Shaping a nanobody against a cupin domain

The target is a cupin type-2 domain-containing protein, and the sequence used here may represent a single domain of it. The site combines residues from several strands with the loops beside them.

Target sequence: MEQESANFQFENGIEWEDLGGGVRRQIMGYNDDIMMVKVRFETGGVGAPHTHPHSQVTYVASGIFKFTTDGETQIVRAGDGVYMKPGVLHGCECLEAGVVIDTFTPLRKDFL

The binder is a nanobody of 112 residues, starting from this sequence: EVQLVESGGGLVQAGGSLRLSCVASGITISDDVMAWYRQPPGNERDWVATIHGEQALYADSVKGRFTVSRDNAKNTLYLQMNSLEPEDTATYYCWDNDFNIWGQGTLVTVSS

Co-folded model of the target and the binder:
């Protein structure tokens, strides 16, 4: 079955999904080939280390994060990008409350 | 059919040690990304430690005190917990990233 979102995603009309530990998510658009999500972190929130088969790019919209991917750790902040290759172990720690934008190909069916 | 079963929890005095086990059945965990989480009474589930191959990552609150390890011959994940503090009181859960399955949990109570 083909999955597809509406054309427009308006922040104020979408509930935040509470992921626990100071982390919340909104799905910001998708079809079978691609998904974008917005993830909001409180200071100290943790994106727990994990893997998935999806390619992922992450843009830091605000805040400061310590990202680990493929064994490399860097501090990233608003304007910076992070690439997670398929299957790579990655995670992050929010050092200053902020928002990241994650885009996956193919879609994260597990978020639906 | 596919299960993770944690054991080894119990009551321990502050400063003590416990070793938790997570036995997998119906799957082989040797190459999986595996993690420990904990849920303190009345709180959300928090990430504790993740292992993949020889790589281990730890939450700051447990670094230097907890060690995650794996015995592939026994299909078992371990968490060695040393220098336990009352704040470590929680139900501890084992998680397999690759199958996205959780154990039922084992309770650790640390008394002062």

Residues are numbered sequentially along each chain, not by an antibody scheme. All structures and effects on binding are computed rather than measured.

The site centres on the target loop from Ala48 to Thr51 and on nearby Leu89. In the starting complex, the binder's framework Trp47 rests on target Val46, Ala48 and Pro49. Its three complementarity-determining regions (CDRs) also take part: CDR1 meets Thr51 and Leu89, CDR2 meets Pro49, and CDR3 meets His50 and Thr51. Every mutation is in the binder, and each variant is built on and compared with the best design so far, called the baseline.

Asn97→Gly, in CDR3, probably impairs binding severely, according to the prediction. The asparagine lies against target His50 and Thr51 and hydrogen bonds to the backbone and side chain of Thr51. With glycine, no reliable binding arrangement emerges, plausibly because it has no side chain to make these bonds. Asn97 stays.

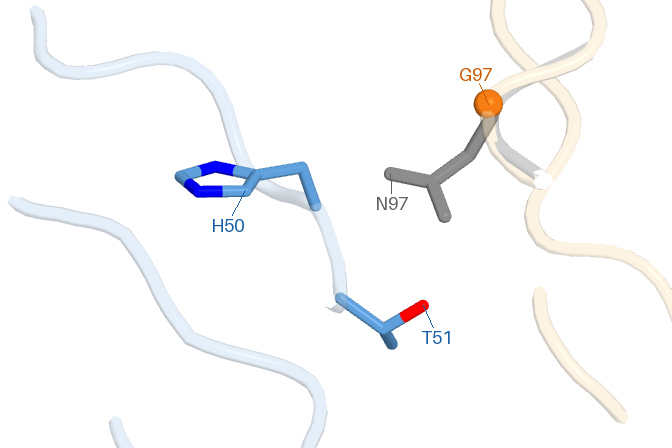
Asn97→Gly is overlaid on the baseline pose, with the old side chain in gray, the new residue in orange, and target His50 and Thr51 in blue. Only one of the repeated predictions is pictured each time, with dashes for its possible hydrogen bonds; only those that persist from model to model count as bonds in the text.

Per the model, Val33→Ile in CDR1 with Thr50→Val in CDR2 probably impairs recognition of the target greatly. Binder Val33 touches target Thr51 and Leu89, and binder Thr50 touches Pro49, but the variant cannot be placed with confidence. Either the added bulk or the lost hydroxyl could be responsible, and both mutations are dropped.

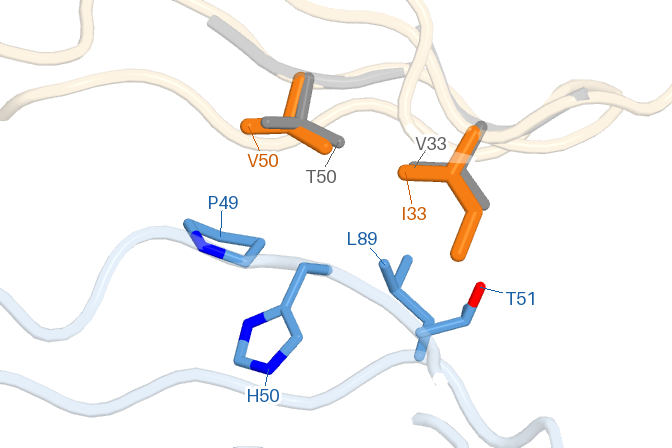
Val33→Ile and Thr50→Val are overlaid on the baseline pose near target Pro49, His50, Thr51 and Leu89.

In the calculations, Asn97→Gln appears to boost binding. Glutamine keeps the contact with target His50 and the hydrogen bonds to Thr51, though it no longer packs against Thr51. Elsewhere, binder Val33 loses target Leu89 and binder Tyr37 loses target Ala48. The contacts do not explain the gain, although a longer side chain may present the same amide at a better angle. Gln97 enters the baseline.

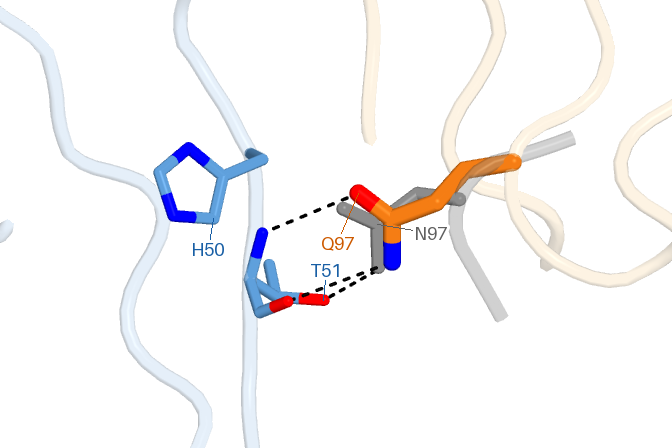
Asn97→Gln is shown with target His50 and Thr51.

Ala59→His, in CDR2, is predicted to be an affinity-enhancing change. Alanine makes no lasting contact, whereas histidine just reaches target Val46 and Glu93. It may extend the interface onto the strands, but so light a touch is only a tentative explanation. His59 is carried forward with Gln97.

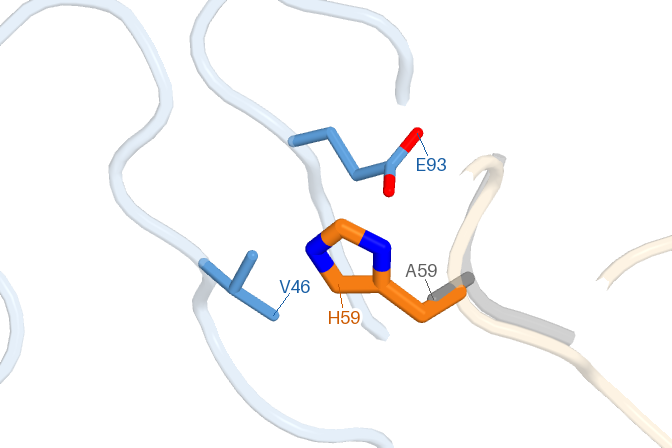
Ala59→His is shown with target Val46 and Glu93.

His52→Leu with Gln55→Met, both in CDR2, probably makes no difference to computed binding. Both positions still touch target Leu89, and methionine also reaches Gly71. Binder Glu44 gains contact with target Gly20, and binder Lys63 is no longer near the like charge of target Lys66. These seemingly useful shifts bring no clear benefit, so the baseline stands.

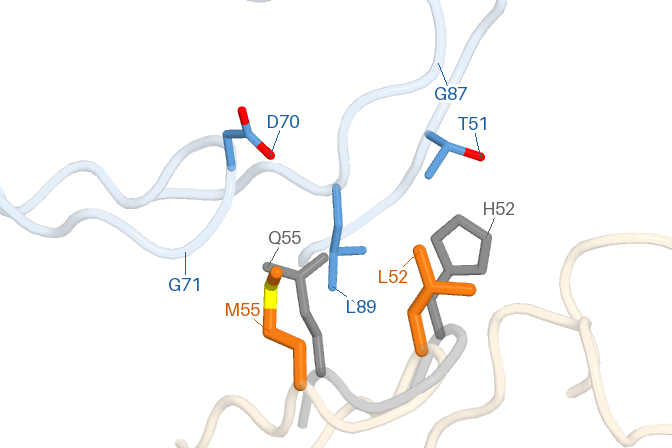
His52→Leu and Gln55→Met are shown with target Thr51, Asp70, Gly71, Gly87 and Leu89.

Per the model, His52→Val with Leu57→Thr, also in CDR2, probably weakens recognition sharply. In the baseline, binder His52 touches target Leu89, while Leu57 spans target Pro49, Thr68 and Leu89. The variant yields no dependable complex. Shorter, β-branched side chains may fail to cover this largely nonpolar patch, though neither mutation can be blamed alone. Neither is kept.

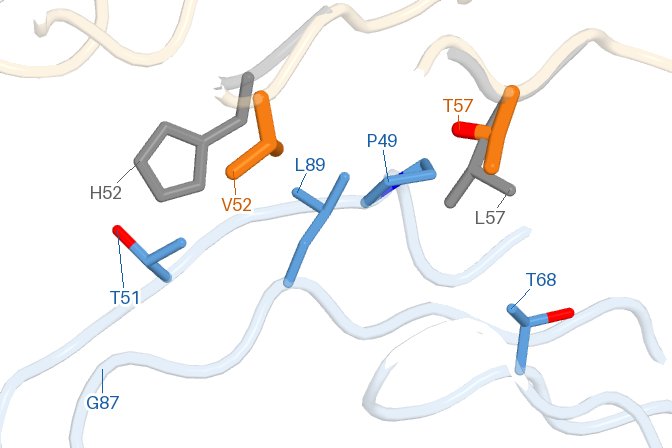
His52→Val and Leu57→Thr are overlaid on the baseline pose near target Pro49, Thr51, Thr68 and Leu89.

Thr50→Leu appears to compromise modelled binding severely, and is rejected. Binder Thr50 now sits against target Pro49 and Leu89, and with leucine the binder's placement becomes uncertain. Nonpolar neighbours might seem to invite leucine, but the space may suit only something of threonine's size, or the hydroxyl itself may matter.

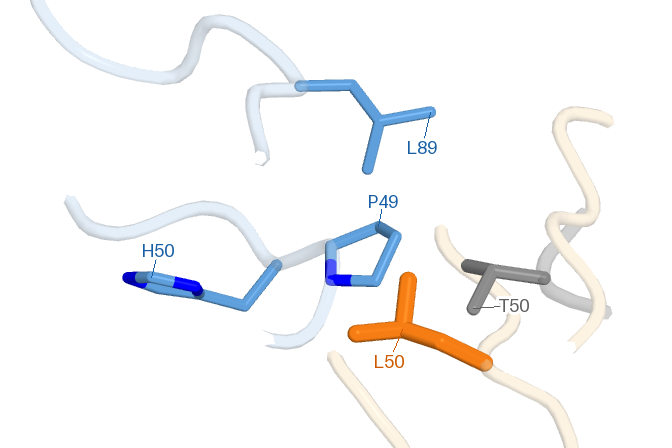
Thr50→Leu is shown with target Pro49, His50 and Leu89.

Val33→Ile with Leu57→Phe is predicted to be a strongly affinity-reducing change. Binder Val33 contacts target Thr51, and Leu57 covers target Pro49, Thr68 and Leu89. Enlarging both leaves no convincing complex, perhaps through crowding. Isoleucine at 33 has now appeared in two poor variants, but never alone, so its own effect is unresolved. The baseline is retained.

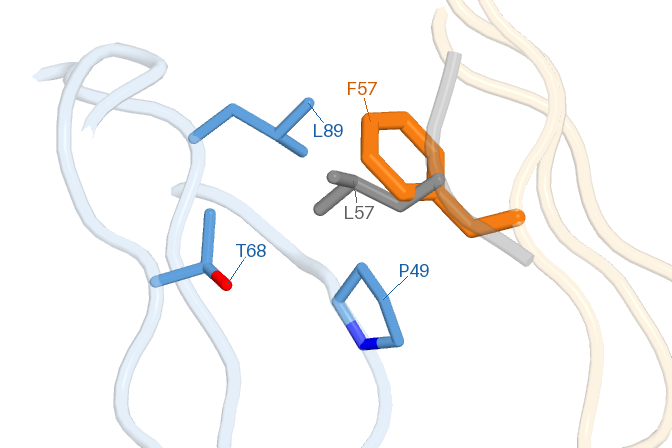
Leu57→Phe is shown with target Pro49, Thr68 and Leu89.

Val33→Arg probably impairs binding greatly in the model. A compact residue resting on target Thr51 becomes a long, charged one, and no trustworthy arrangement is found. Arginine is likely hard to accommodate so near the target loop, and valine stays.

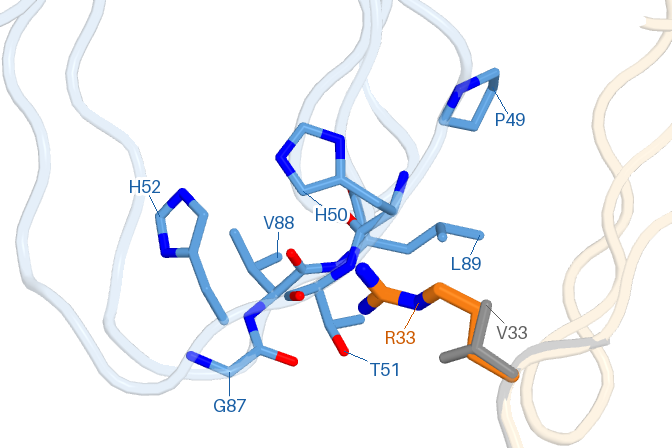
Val33→Arg is overlaid on the baseline pose near target Pro49 to His52 and Gly87 to Leu89.

Per the model, Gln55→Glu probably leaves recognition of the target intact. Glutamate has nearly the shape of glutamine, preserves the contact with target Leu89, and adds a hydrogen bond to the backbone of Gly71. That bond may only repay the cost of drawing a charged group away from water. With no clear gain, Gln55 remains.

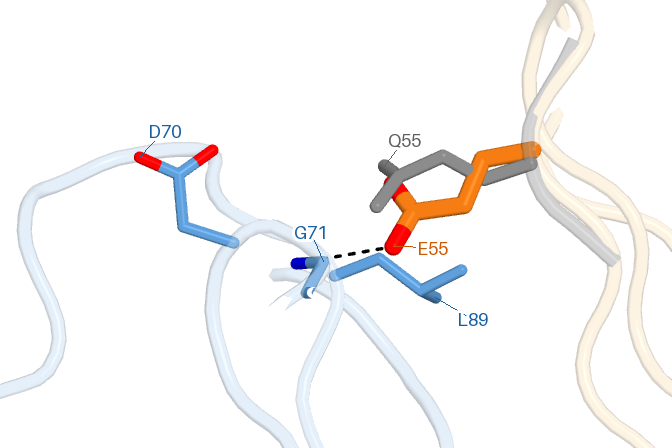
Gln55→Glu is shown with target Asp70, Gly71 and Leu89.

In the calculations, His59→Ala with Gln97→Thr appears to compromise binding heavily. The pair replaces the histidine that brushes target Val46 and Glu93 and the amide that bonds to target Thr51, and the complex can no longer be modelled reliably. Alanine at 59 was tolerated in an earlier baseline that differs from this variant only at 97, which points to threonine as the main cause. Its short side chain presumably cannot reproduce the amide's bonds. Both mutations are discarded.

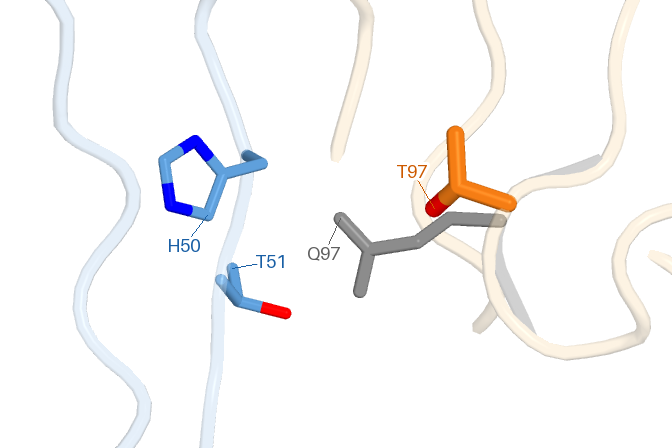
Gln97→Thr is overlaid on the baseline pose near target His50 and Thr51.

Val33→Phe is computed to reduce affinity by a wide margin, and is not kept. With a ring in place of the valine that touches target Thr51, the binder finds no well-defined position. Since aromatic and charged replacements both fare badly, limited room is a likelier explanation than charge alone.

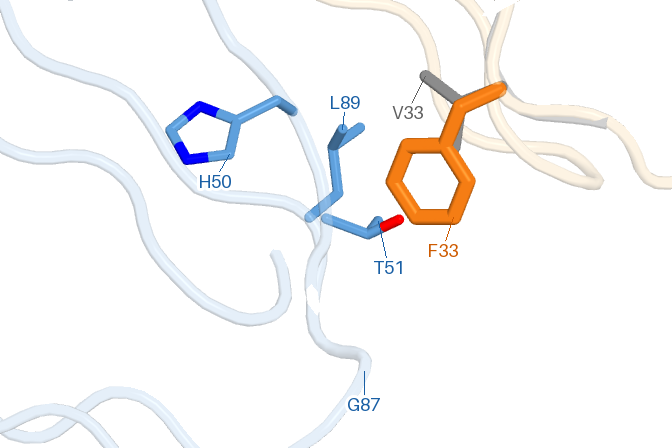
Val33→Phe is overlaid on the baseline pose near target His50, Thr51, Gly87 and Leu89.

Thr50→Arg with Leu57→Pro is expected to impair binding severely. Both original residues lie against target Pro49 and Leu89, and the variant has no credible bound structure. Arginine may crowd this patch, while proline may distort the CDR2 backbone. Their effects cannot be separated, and the baseline is unchanged.

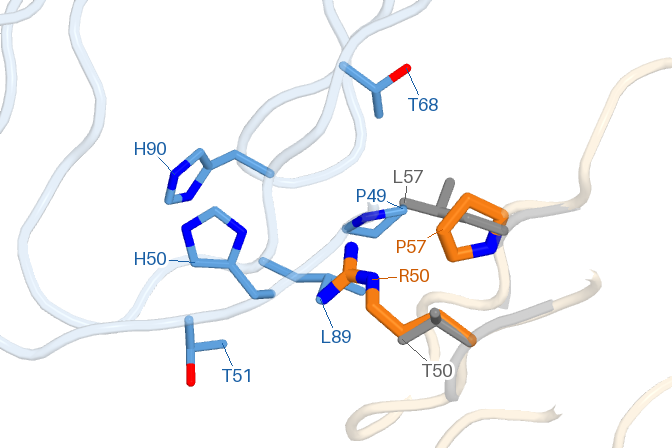
Thr50→Arg and Leu57→Pro are overlaid on the baseline pose near target Pro49 to Thr51, Thr68, Leu89 and His90.

Per the model, Leu57→Tyr probably impairs recognition greatly. Yet tyrosine touches the same target residues as leucine: Pro49, Thr68 and Leu89. Binder Val33 even gains target Leu89, and binder Glu44 gains target Gly20. These contacts do not account for the loss. Leucine may simply match the surface better than a broad ring with a polar tip, and it is retained.

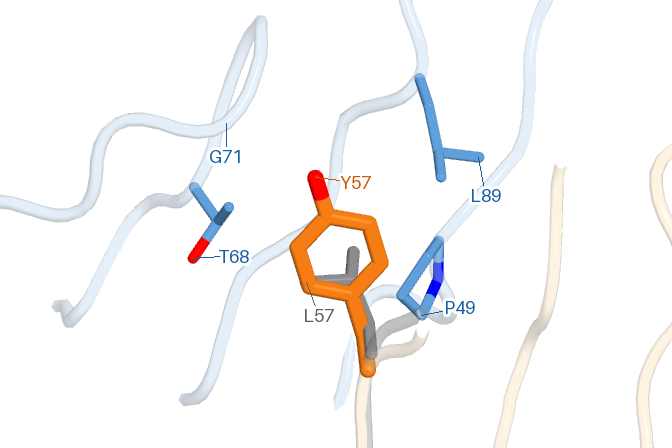
Leu57→Tyr is shown with target Pro49, Thr68, Gly71 and Leu89.

Gln55→Arg appears to compromise predicted binding. Arginine lies along target Asp70 and Gly71, forming a salt bridge with Asp70 and a hydrogen bond to its backbone, but it gives up Leu89. Glutamine, glutamate and methionine all keep that contact, which suggests that covering Leu89 is worth more than the new charge pair. Gln55 stays.

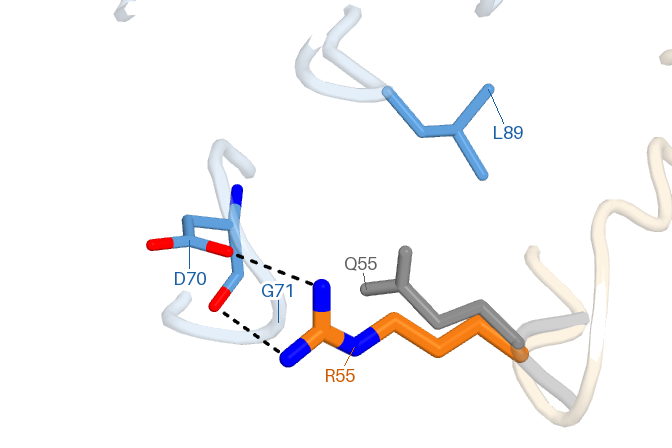
Gln55→Arg is shown with target Asp70, Gly71 and Leu89.

Leu57→Glu is modelled as a strongly affinity-reducing change, and is dropped. Leucine's packing against target Pro49, Thr68 and Leu89 gives way to an uncertain complex. A carboxylate is costly to bury against nonpolar groups, so, taken with the tyrosine result, this position seems to need both leucine's shape and its hydrophobicity.

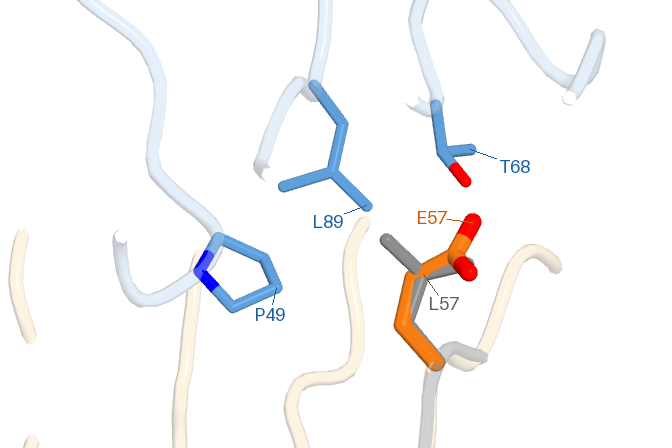
Leu57→Glu is overlaid on the baseline pose near target Pro49, Thr68 and Leu89.

His52→Phe probably improves binding, according to the prediction. Histidine touches only target Leu89, whereas phenylalanine reaches Thr51 as well. The larger, less polar ring plausibly bridges the two target loops, offering a nonpolar face to the leucine and to the threonine's methyl group. Phe52 joins His59 and Gln97 in the baseline.

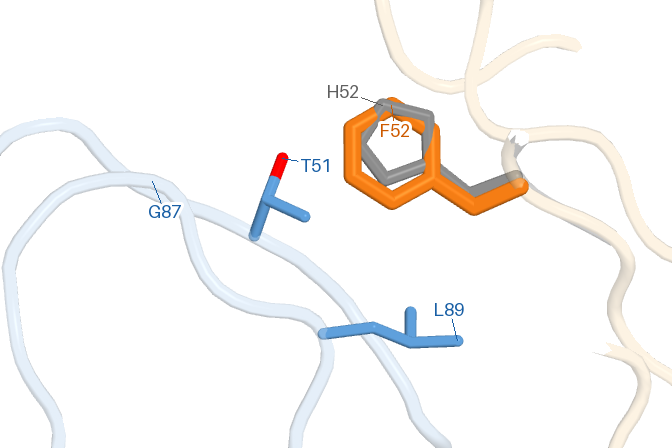
His52→Phe is shown with target Thr51, Gly87 and Leu89.

Per the model, His59→Tyr probably leaves recognition about the same. Tyrosine settles against target Val46 and Glu93, which histidine only grazes, but the closer contact brings no clear advantage. Either ring seems acceptable here, and His59 remains.

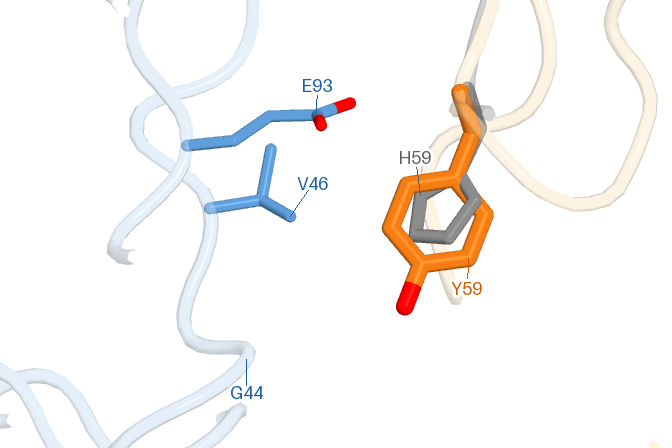
His59→Tyr is shown with target Gly44, Val46 and Glu93.

In the calculations, Tyr58→Glu in CDR2 with Phe99→Gly in CDR3 appears to boost binding. Neither original residue has a persistent target contact; Glu58 only skims target Glu93, and Gly99 still has none. Elsewhere, binder Val33, His59 and Asp60 gain packing against target Leu89, Glu93 and Lys66, respectively. The benefit may therefore be indirect, through a small shift in how the binder sits, and neither mutation can take the credit alone. Both are kept.

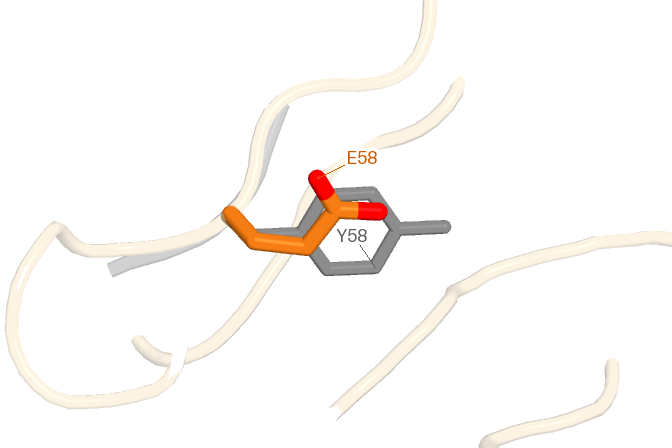
Tyr58→Glu is shown with no target residue near enough to be drawn.

The best design overall carries His52→Phe, Tyr58→Glu, Ala59→His, Asn97→Gln and Phe99→Gly, and is predicted to bind far better than the starting nanobody, with a confidently modelled interface.

Final sequence: EVQLVESGGGLVQAGGSLRLSCVASGITISDDVMAWYRQPPGNERDWVATIFGEQALEHDSVKGRFTVSRDNAKNTLYLQMNSLEPEDTATYYCWDQDGNIWGQGTLVTVSS

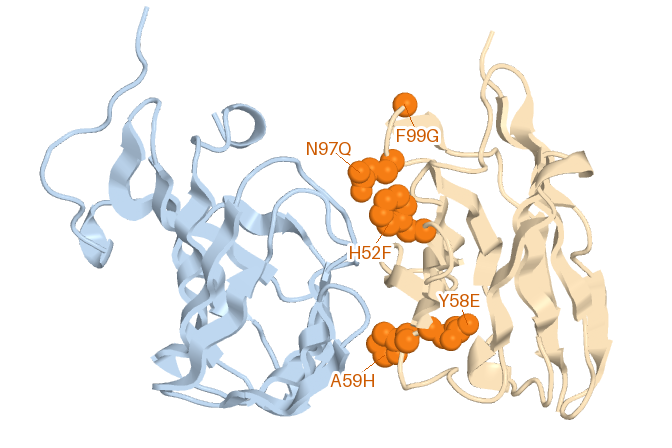
The whole final complex is shown with the target in pale blue, the binder in pale orange, and side chains that differ from the start as orange spheres.

Against this target, the predictions favor a binder that hydrogen bonds to Thr51 and fits closely around Pro49 and Leu89. The bonds call for an amide at binder position 97, preferably glutamine. The fit calls for compact Val33 and Thr50, leucine at 57, and a nonpolar ring at 52. Binder position 55 accepts several side chains that stay on target Leu89, while 59 prefers histidine or tyrosine to alanine. Glu58 and Gly99 are favored as a pair. The framework also contributes, though it was not varied: Trp47 covers target Val46, Ala48 and Pro49, Glu44 bonds to the backbone of target Gly21, and Asp60 forms a salt bridge with target Lys66.

The predictions argue against removing the amide at 97, adding bulk at 33 or 50, putting tyrosine or a negative charge at 57, and trading position 55's contact with target Leu89 for a salt bridge. At this site they favor side chains of well-matched size and polarity over those that merely add contacts.